# A minibinder against a putative pterin-4-alpha-carbinolamine dehydratase

The binder covers a mostly helical surface of a putative pterin-4-alpha-carbinolamine dehydratase from Betaproteobacteria. Phenylalanines mark one end, small residues and an isoleucine fill the middle, and charged side chains gather at the other end. All structures and effects on binding described here are computed, not measured.

Target sequence: MTPIDPTTLRTHMLALPEWKLDEEQRAISRHFRFQDFAQAFGFMSQMAIVSEKMDHHPEWFNVYNRVEVRLTTHDANGLTTRDLDWATRADTAFKTAAEAA

Starting binder sequence: SKEKAKEAATKELYKAMDFLVKMVPSMSDEEVDKVAQEMAKNLVKAVEQEDGISFSDEFKDKVLDKVKEKLYKKQGKKFISKSKKKKQ

Predicted complex (target, then binder):
Amino acid sequence: MTPIDPTTLRTHMLALPEWKLDEEQRAISRHFRFQDFAQAFGFMSQMAIVSEKMDHHPEWFNVYNRVEVRLTTHDANGLTTRDLDWATRADTAFKTAAEAA
Amino acid sequence: SKEKAKEAATKELYKAMDFLVKMVPSMSDEEVDKVAQEMAKNLVKAVEQEDGISFSDEFKDKVLDKVKEKLYKKQGKKFISKSKKKKQ
Repeated sequence: MTPIDPTTLRTHMLALPEWKLDEEQRAISRHFRFQDFAQAFGFMSQMAIVSEKMDHHPEWFNVYNRVEVRLTTHDANGLTTRDLDWATRADTAFKTAAEAA
Repeated sequence: SKEKAKEAATKELYKAMDFLVKMVPSMSDEEVDKVAQEMAKNLVKAVEQEDGISFSDEFKDKVLDKVKEKLYKKQGKKFISKSKKKKQ
């Protein structure tokens, strides 16, 4: 499995401004903050289904109303389109949740 | 078939549910109910969106009852579903 080349990755990251690329360009991360714990778990519930459908699971942590996510593709030793697709889906889910609040 | 697709989607939903239940901290009864509602709603909605299917209201109620049962068990508490309170 081959990671996304740096030039293409830089272009994709323009569409993901809330996500931070690590120094080695092997992972991206974002912190999500919700109104309360139930909303945070609602988001995680939606994204758990997305993860199963994509067969691609993030490293994530939930602390009360916050969800911290890190995406990488271990088999590629870097980022793949699956990471970027997951990130895009997460941003959409978060935006929808924020608008409904 | 549509029946096979719904069966597979149900398995996926419950797998995700079990994973998420393991992550919950200690919660009050009010918090359990709020979390259960958000979990059930978003699990069902996500499966419907991803698989292009529509679940009945009866199924959605069963999912909510199951989430509550698992969350209360995780908290060391009893849960009596509305369907079990129905007596003939």

Binder helices 1 and 2, with the loop between them, form the interface. Each variant adds two mutations to the best design so far.

## The charged end and the aromatic patch

The first variant changes Ala46 to Glu and Asp51 to Gln in helix 2, and predicted binding is far weaker than for the starting design. Glu46 gains a hydrogen bond to target Gln46 and a salt bridge to target Arg89, but Gln51 gives up the bridge to target Lys53. Binder Glu12 also loses its packing on target Ile49 and Lys53. The new polar contacts apparently cannot offset the disruption.

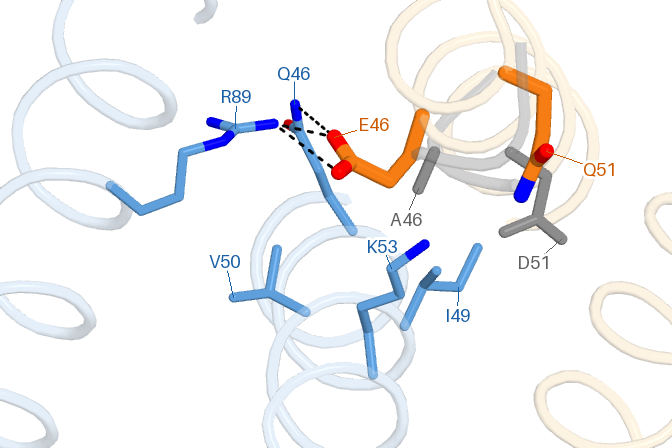
Ala46 to Glu and Asp51 to Gln near target Gln46, Lys53 and Arg89, with old side chains gray, new ones orange and target residues blue. Here and below, any dashes link polar atoms that lie close in one sampled model; only those that persist from model to model count as bonds in the text.

Leu20 to Met in helix 1, with Glu38 to Gln in helix 2, comes out ahead in the prediction. Met20 covers the same target residues as leucine (Phe41, Met44, Ser45 and Ala48), and its flexible chain may fit them better. Gln38 stays against target Ala38 but loses a hydrogen bond to target Gln39. Nearby, binder Met23 shifts from target Met44 to Phe41, and binder Phe19 leaves target Trp60. Both mutations are carried forward, their separate contributions unknown.

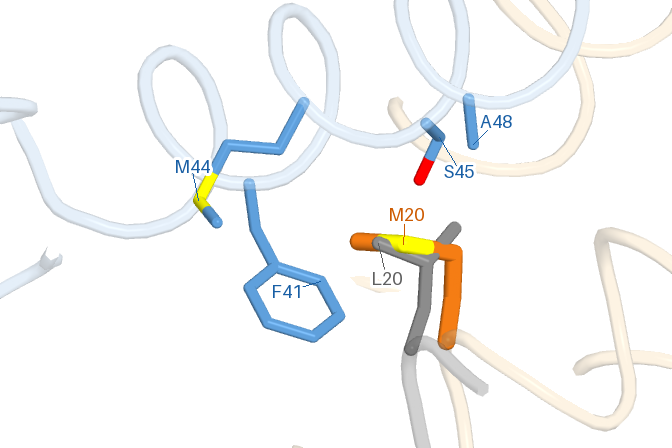
Leu20 to Met among target Phe41, Met44, Ser45 and Ala48.

Combining Glu12 to Arg with Asp51 to Leu has a large negative predicted effect. In helix 1, Arg12 leaves target Ile49 and brings a positive charge close to target Lys53. Leu51 cannot keep the salt bridge to that lysine, and binder Glu50 loses its bridge to target Arg89. Poorer charge matching is a likely cause.

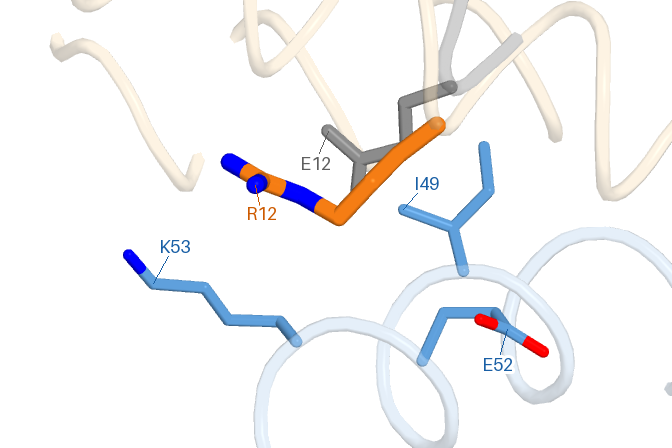
Glu12 to Arg beside target Ile49, Glu52 and Lys53.

With Phe19 to Lys and Lys45 to Thr, predicted binding is stronger. Phe19 has no stable partner by now, whereas Lys19 reaches from helix 1 to form a salt bridge with target Glu52. Position 45 in helix 2 goes from grazing target Thr96 to no lasting contact. The new charge pair is a plausible explanation, though it is not tested alone. Both mutations stay.

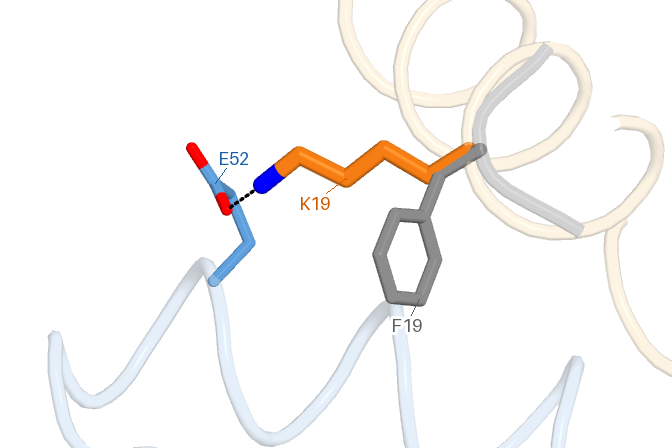
Phe19 to Lys next to target Glu52.

## The loop and the flanking helices

Val24 to Ala with Lys62 to Met leaves predicted binding about the same. The smaller loop residue keeps target Phe41 but loses target Phe37, while position 62 in helix 3 has no stable target contact in either form. The lost packing seems dispensable, and the best design so far stands.

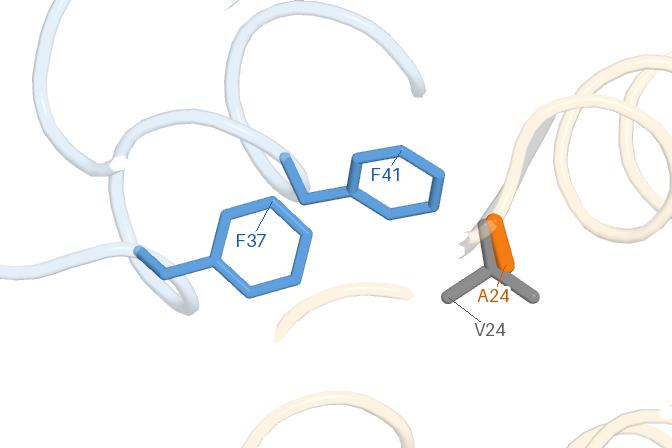
Val24 to Ala beside target Phe37 and Phe41.

Glu12 to Arg, now paired with Gln38 to Met, comes out level in the prediction and is not kept. Arg12 again sits near the like charge of target Lys53, and Met38 only brushes target Ala38 and Gln39, where glutamine packs. Arginine is thus tolerated here, which suggests that the earlier drop involves Leu51, although the background has also changed.

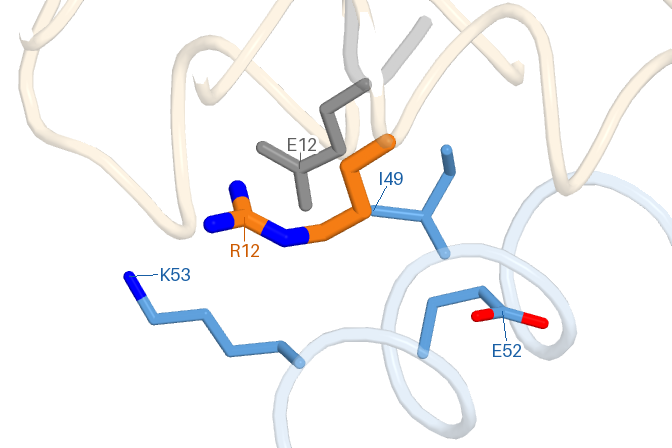
Glu12 to Arg with target Ile49, Glu52 and Lys53.

Changing Gln38 to Ser and Leu43 to Phe weakens predicted binding. Ser38 trades packing on target Gln39 for a hydrogen bond to the backbone of target Ala38. Phe43, like leucine, lies on target Ser45 and Ile49, but binder Asn42 loses its hydrogen bond to the backbone of target Gly42, and binder Glu12 comes off target Ile49. The ring may be too bulky for this central site, though serine could share the blame.

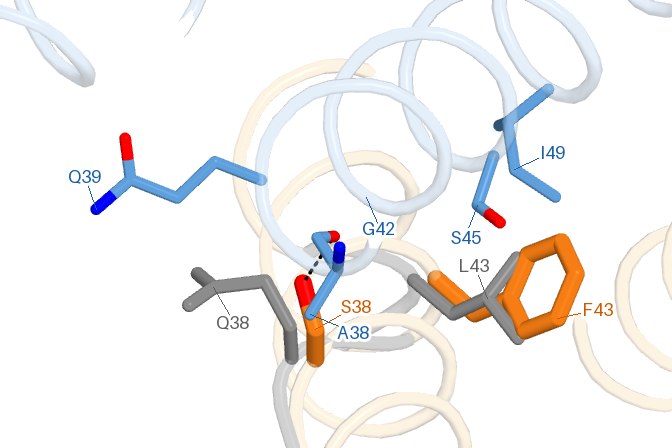
Gln38 to Ser and Leu43 to Phe along target Ala38, Gln39, Gly42, Ser45 and Ile49.

For Glu12 to Leu with Ala46 to Gly, the predicted effect is positive. Leu12 retains the contacts with target Ile49 and Lys53 and adds target Glu52, plausibly suiting both the isoleucine and the hydrocarbon stems of the charged residues. Gly46 loses most of alanine's contact with target Gln46 and Ile49, yet binder Ala16 now reaches target Ala48 and binder Asn42 reaches target Gln46. Removing the methyl group may let the helices settle closer. Both mutations join the best design so far.

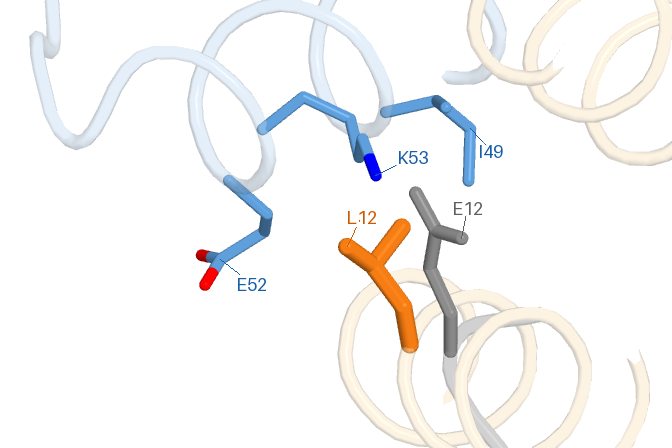
Glu12 to Leu beside target Ile49, Glu52 and Lys53.

## The middle of the target helix

Asn42 to Gly with Asp51 to Gln makes little difference to the prediction and is not adopted. Gly42 loses the hydrogen bond to the target backbone, and Gln51 loses the salt bridge to target Lys53. New packing, including binder Val35 on target Phe41, may compensate. Since Gln51 is tolerated here, Glu46 becomes the likelier cause of the first variant's drop.

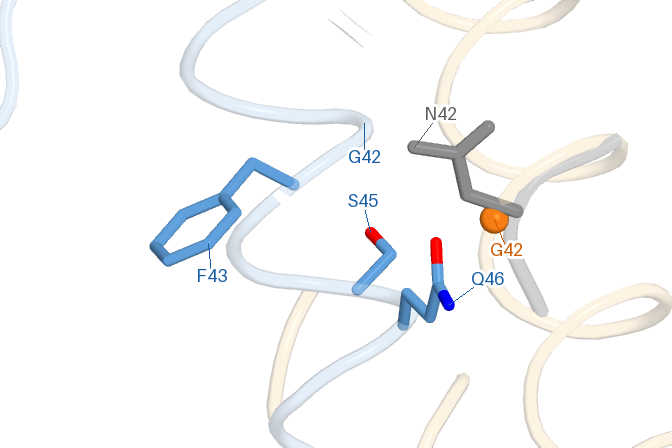
Asn42 to Gly opposite target Gly42, Phe43, Ser45 and Gln46.

The predicted effect of Gln38 to Glu with Asn42 to Asp is neutral, so neither is kept. Both acids preserve the packing of the amides they replace, Glu38 on target Ala38 and Gln39, and Asp42 on target Gly42 and Gln46. The backbone hydrogen bond again disappears at no evident cost.

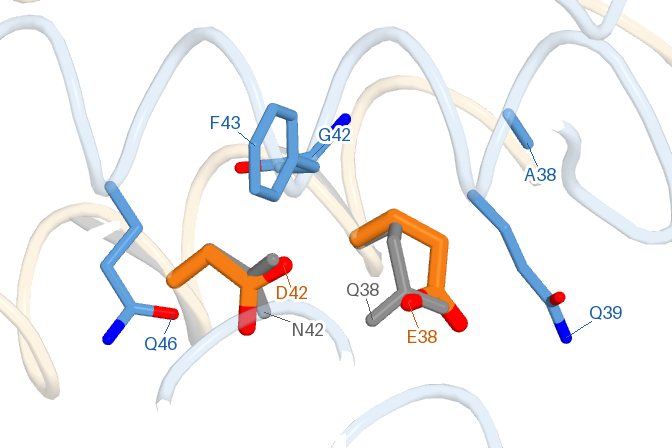
Gln38 to Glu and Asn42 to Asp near target Ala38, Gln39, Gly42 and Gln46.

A variant with Met20 to Lys and Asn42 to His falls far behind in the prediction. Lys20 touches the same target residues as methionine, but places a charge beside target Phe41 and Met44 with no salt bridge to balance it. His42 keeps asparagine's packing without its hydrogen bond. Because losing that bond is tolerated in other variants, the cost of stripping water from lysine is the likelier explanation.

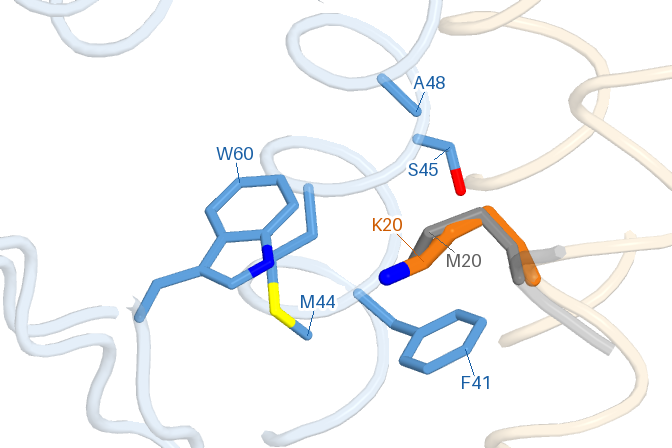
Met20 to Lys among target Phe41, Met44, Ser45, Ala48 and Trp60.

Asn42 to Asp with Leu43 to Gly gives weaker predicted binding. Asp42 now rests only on target Gly42, and glycine removes most of leucine's cover over target Ser45 and Ile49. Asp42 is tolerated alongside Glu38, so the missing leucine probably matters more.

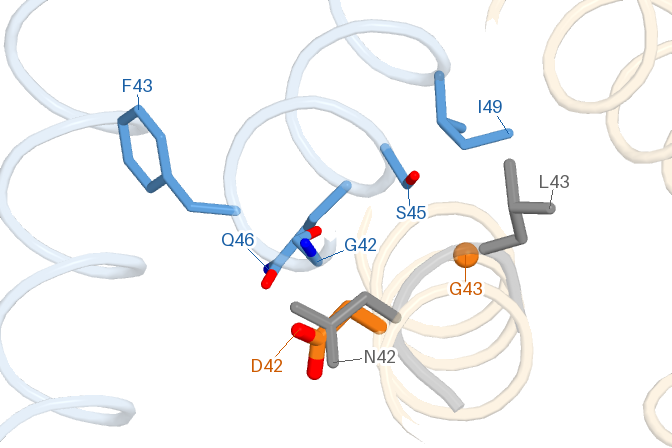
Asn42 to Asp and Leu43 to Gly facing target Gly42, Ser45, Gln46 and Ile49.

When Asn42 to Gly accompanies Val47 to Ser, the prediction hardly moves, and the variant is set aside. Gly42 again lacks the hydrogen bond, and Ser47 only skims target Ile49, where valine packs. Binder Ala16 also leaves that isoleucine, but binder Leu13 moves onto it, perhaps making up the difference.

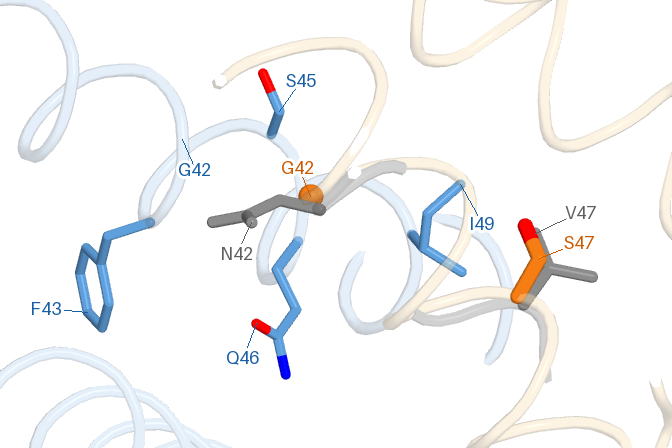
Asn42 to Gly and Val47 to Ser near target Gly42, Gln46 and Ile49.

## Around target Phe41, Ile49 and Glu52

Met23 to Val with Val24 to Thr roughly ties with the best design so far in the prediction and does not replace it. Both residues, where helix 1 meets the loop, still lie against target Phe41. This edge seems to accept a shorter or more polar side chain.

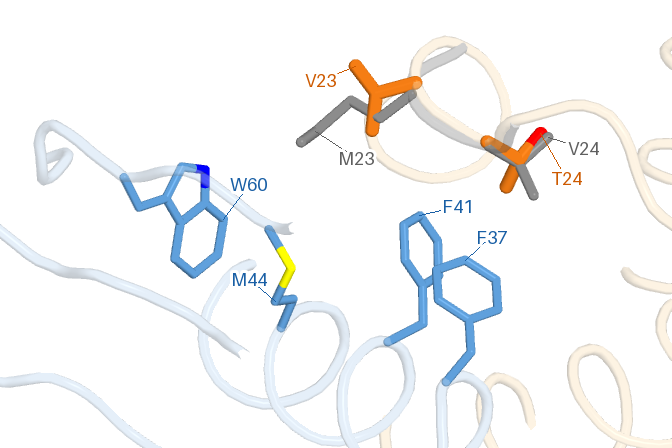
Met23 to Val and Val24 to Thr with target Phe37, Phe41, Met44 and Trp60.

Ala16 to Gly and Lys19 to Ile together leave predicted binding essentially unchanged, and neither is retained. Gly16 loses most of alanine's packing on target Ala48 and Ile49, while Ile19 touches target Glu52 without a salt bridge. The contacts do not explain why these losses cost so little, and they caution against crediting the earlier Lys19 gain to charge alone.

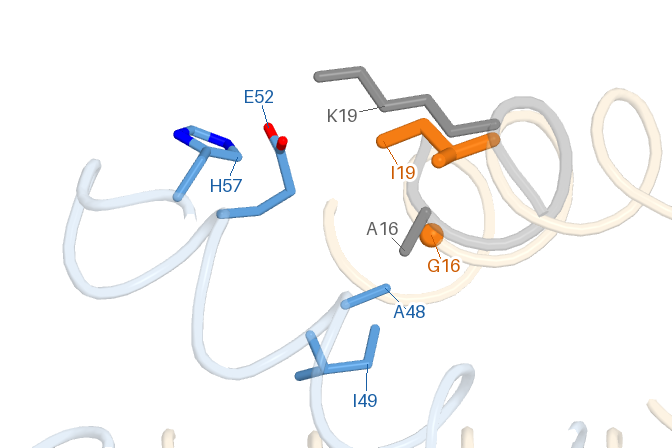
Ala16 to Gly and Lys19 to Ile near target Ala48, Ile49, Glu52 and His57.

Lys15 to Leu with Gln49 to Leu has no clear predicted effect and is not carried forward. Leu15 in helix 1 keeps the packing on target Glu52 but loses the salt bridge, and Leu49 in helix 2 loses a hydrogen bond to target Gln46. Such polar contacts may add little because water competes for them.

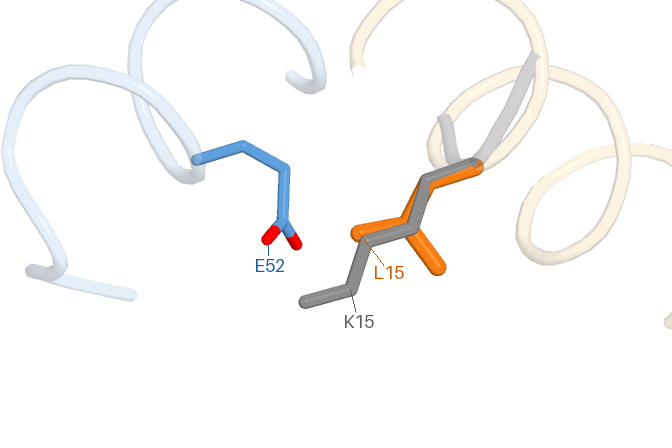
Lys15 to Leu beside target Glu52.

With Val24 to Met and Leu43 to Lys, predicted binding is much weaker. Valine rests on target Phe41 and leucine on target Ser45 and Ile49, but the variant cannot be placed reliably, so its new contacts are unknown. A charge against target Ile49 is a plausible cause, consistent with the other losses when Leu43 is replaced, although Met24 may contribute.

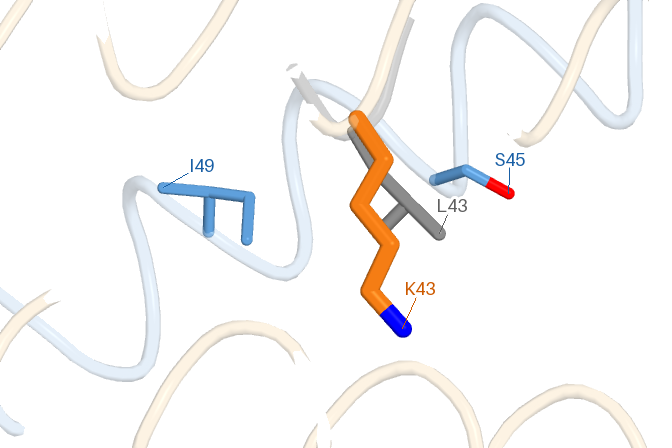
Leu43 to Lys near target Ser45 and Ile49, with the variant laid onto the earlier design's pose.

## The whole interface

The best design overall is the variant that introduces Leu12 and Gly46, and it also carries Lys19, Met20, Gln38 and Thr45. It comes out far ahead of the start in the prediction, with a confidently modelled interface.

Final binder sequence: SKEKAKEAATKLLYKAMDKMVKMVPSMSDEEVDKVAQQMAKNLVTGVEQEDGISFSDEFKDKVLDKVKEKLYKKQGKKFISKSKKKKQ

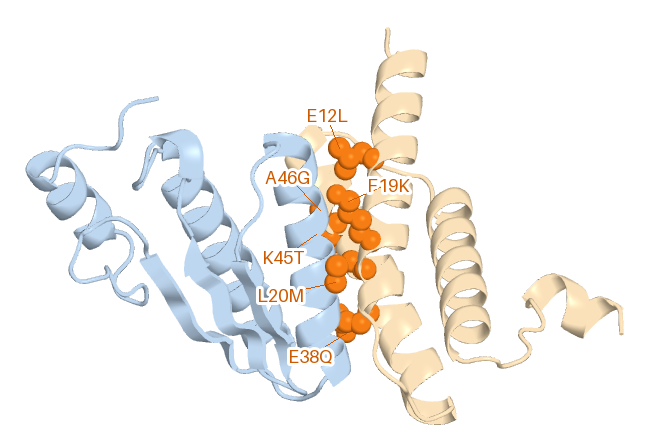
The final complex, with the target pale blue, the binder pale orange and side chains that differ from the start as orange spheres.

The predictions favor a nonpolar core, with binder Met20 over target Phe41, Met44 and Ala48, and binder Leu43 over target Ser45 and Ile49. Both positions appear to need a medium-sized hydrophobic side chain. Leucine at binder position 12 together with glycine at 46 is also favored around target Ile49. Because mutations come in pairs, these individual roles remain inferences.

At the charged end, binder Lys15 and Lys19 pair with target Glu52, binder Glu50 with target Arg89, and binder Asp51 with target Lys53, though several of these bridges seem individually expendable. Binder positions 23, 24, 38, 42 and 47 accept some variation. The predictions argue against lysine at binder position 20 or 43, glycine or phenylalanine at 43, glutamate at 46, and arginine at 12 combined with leucine at 51.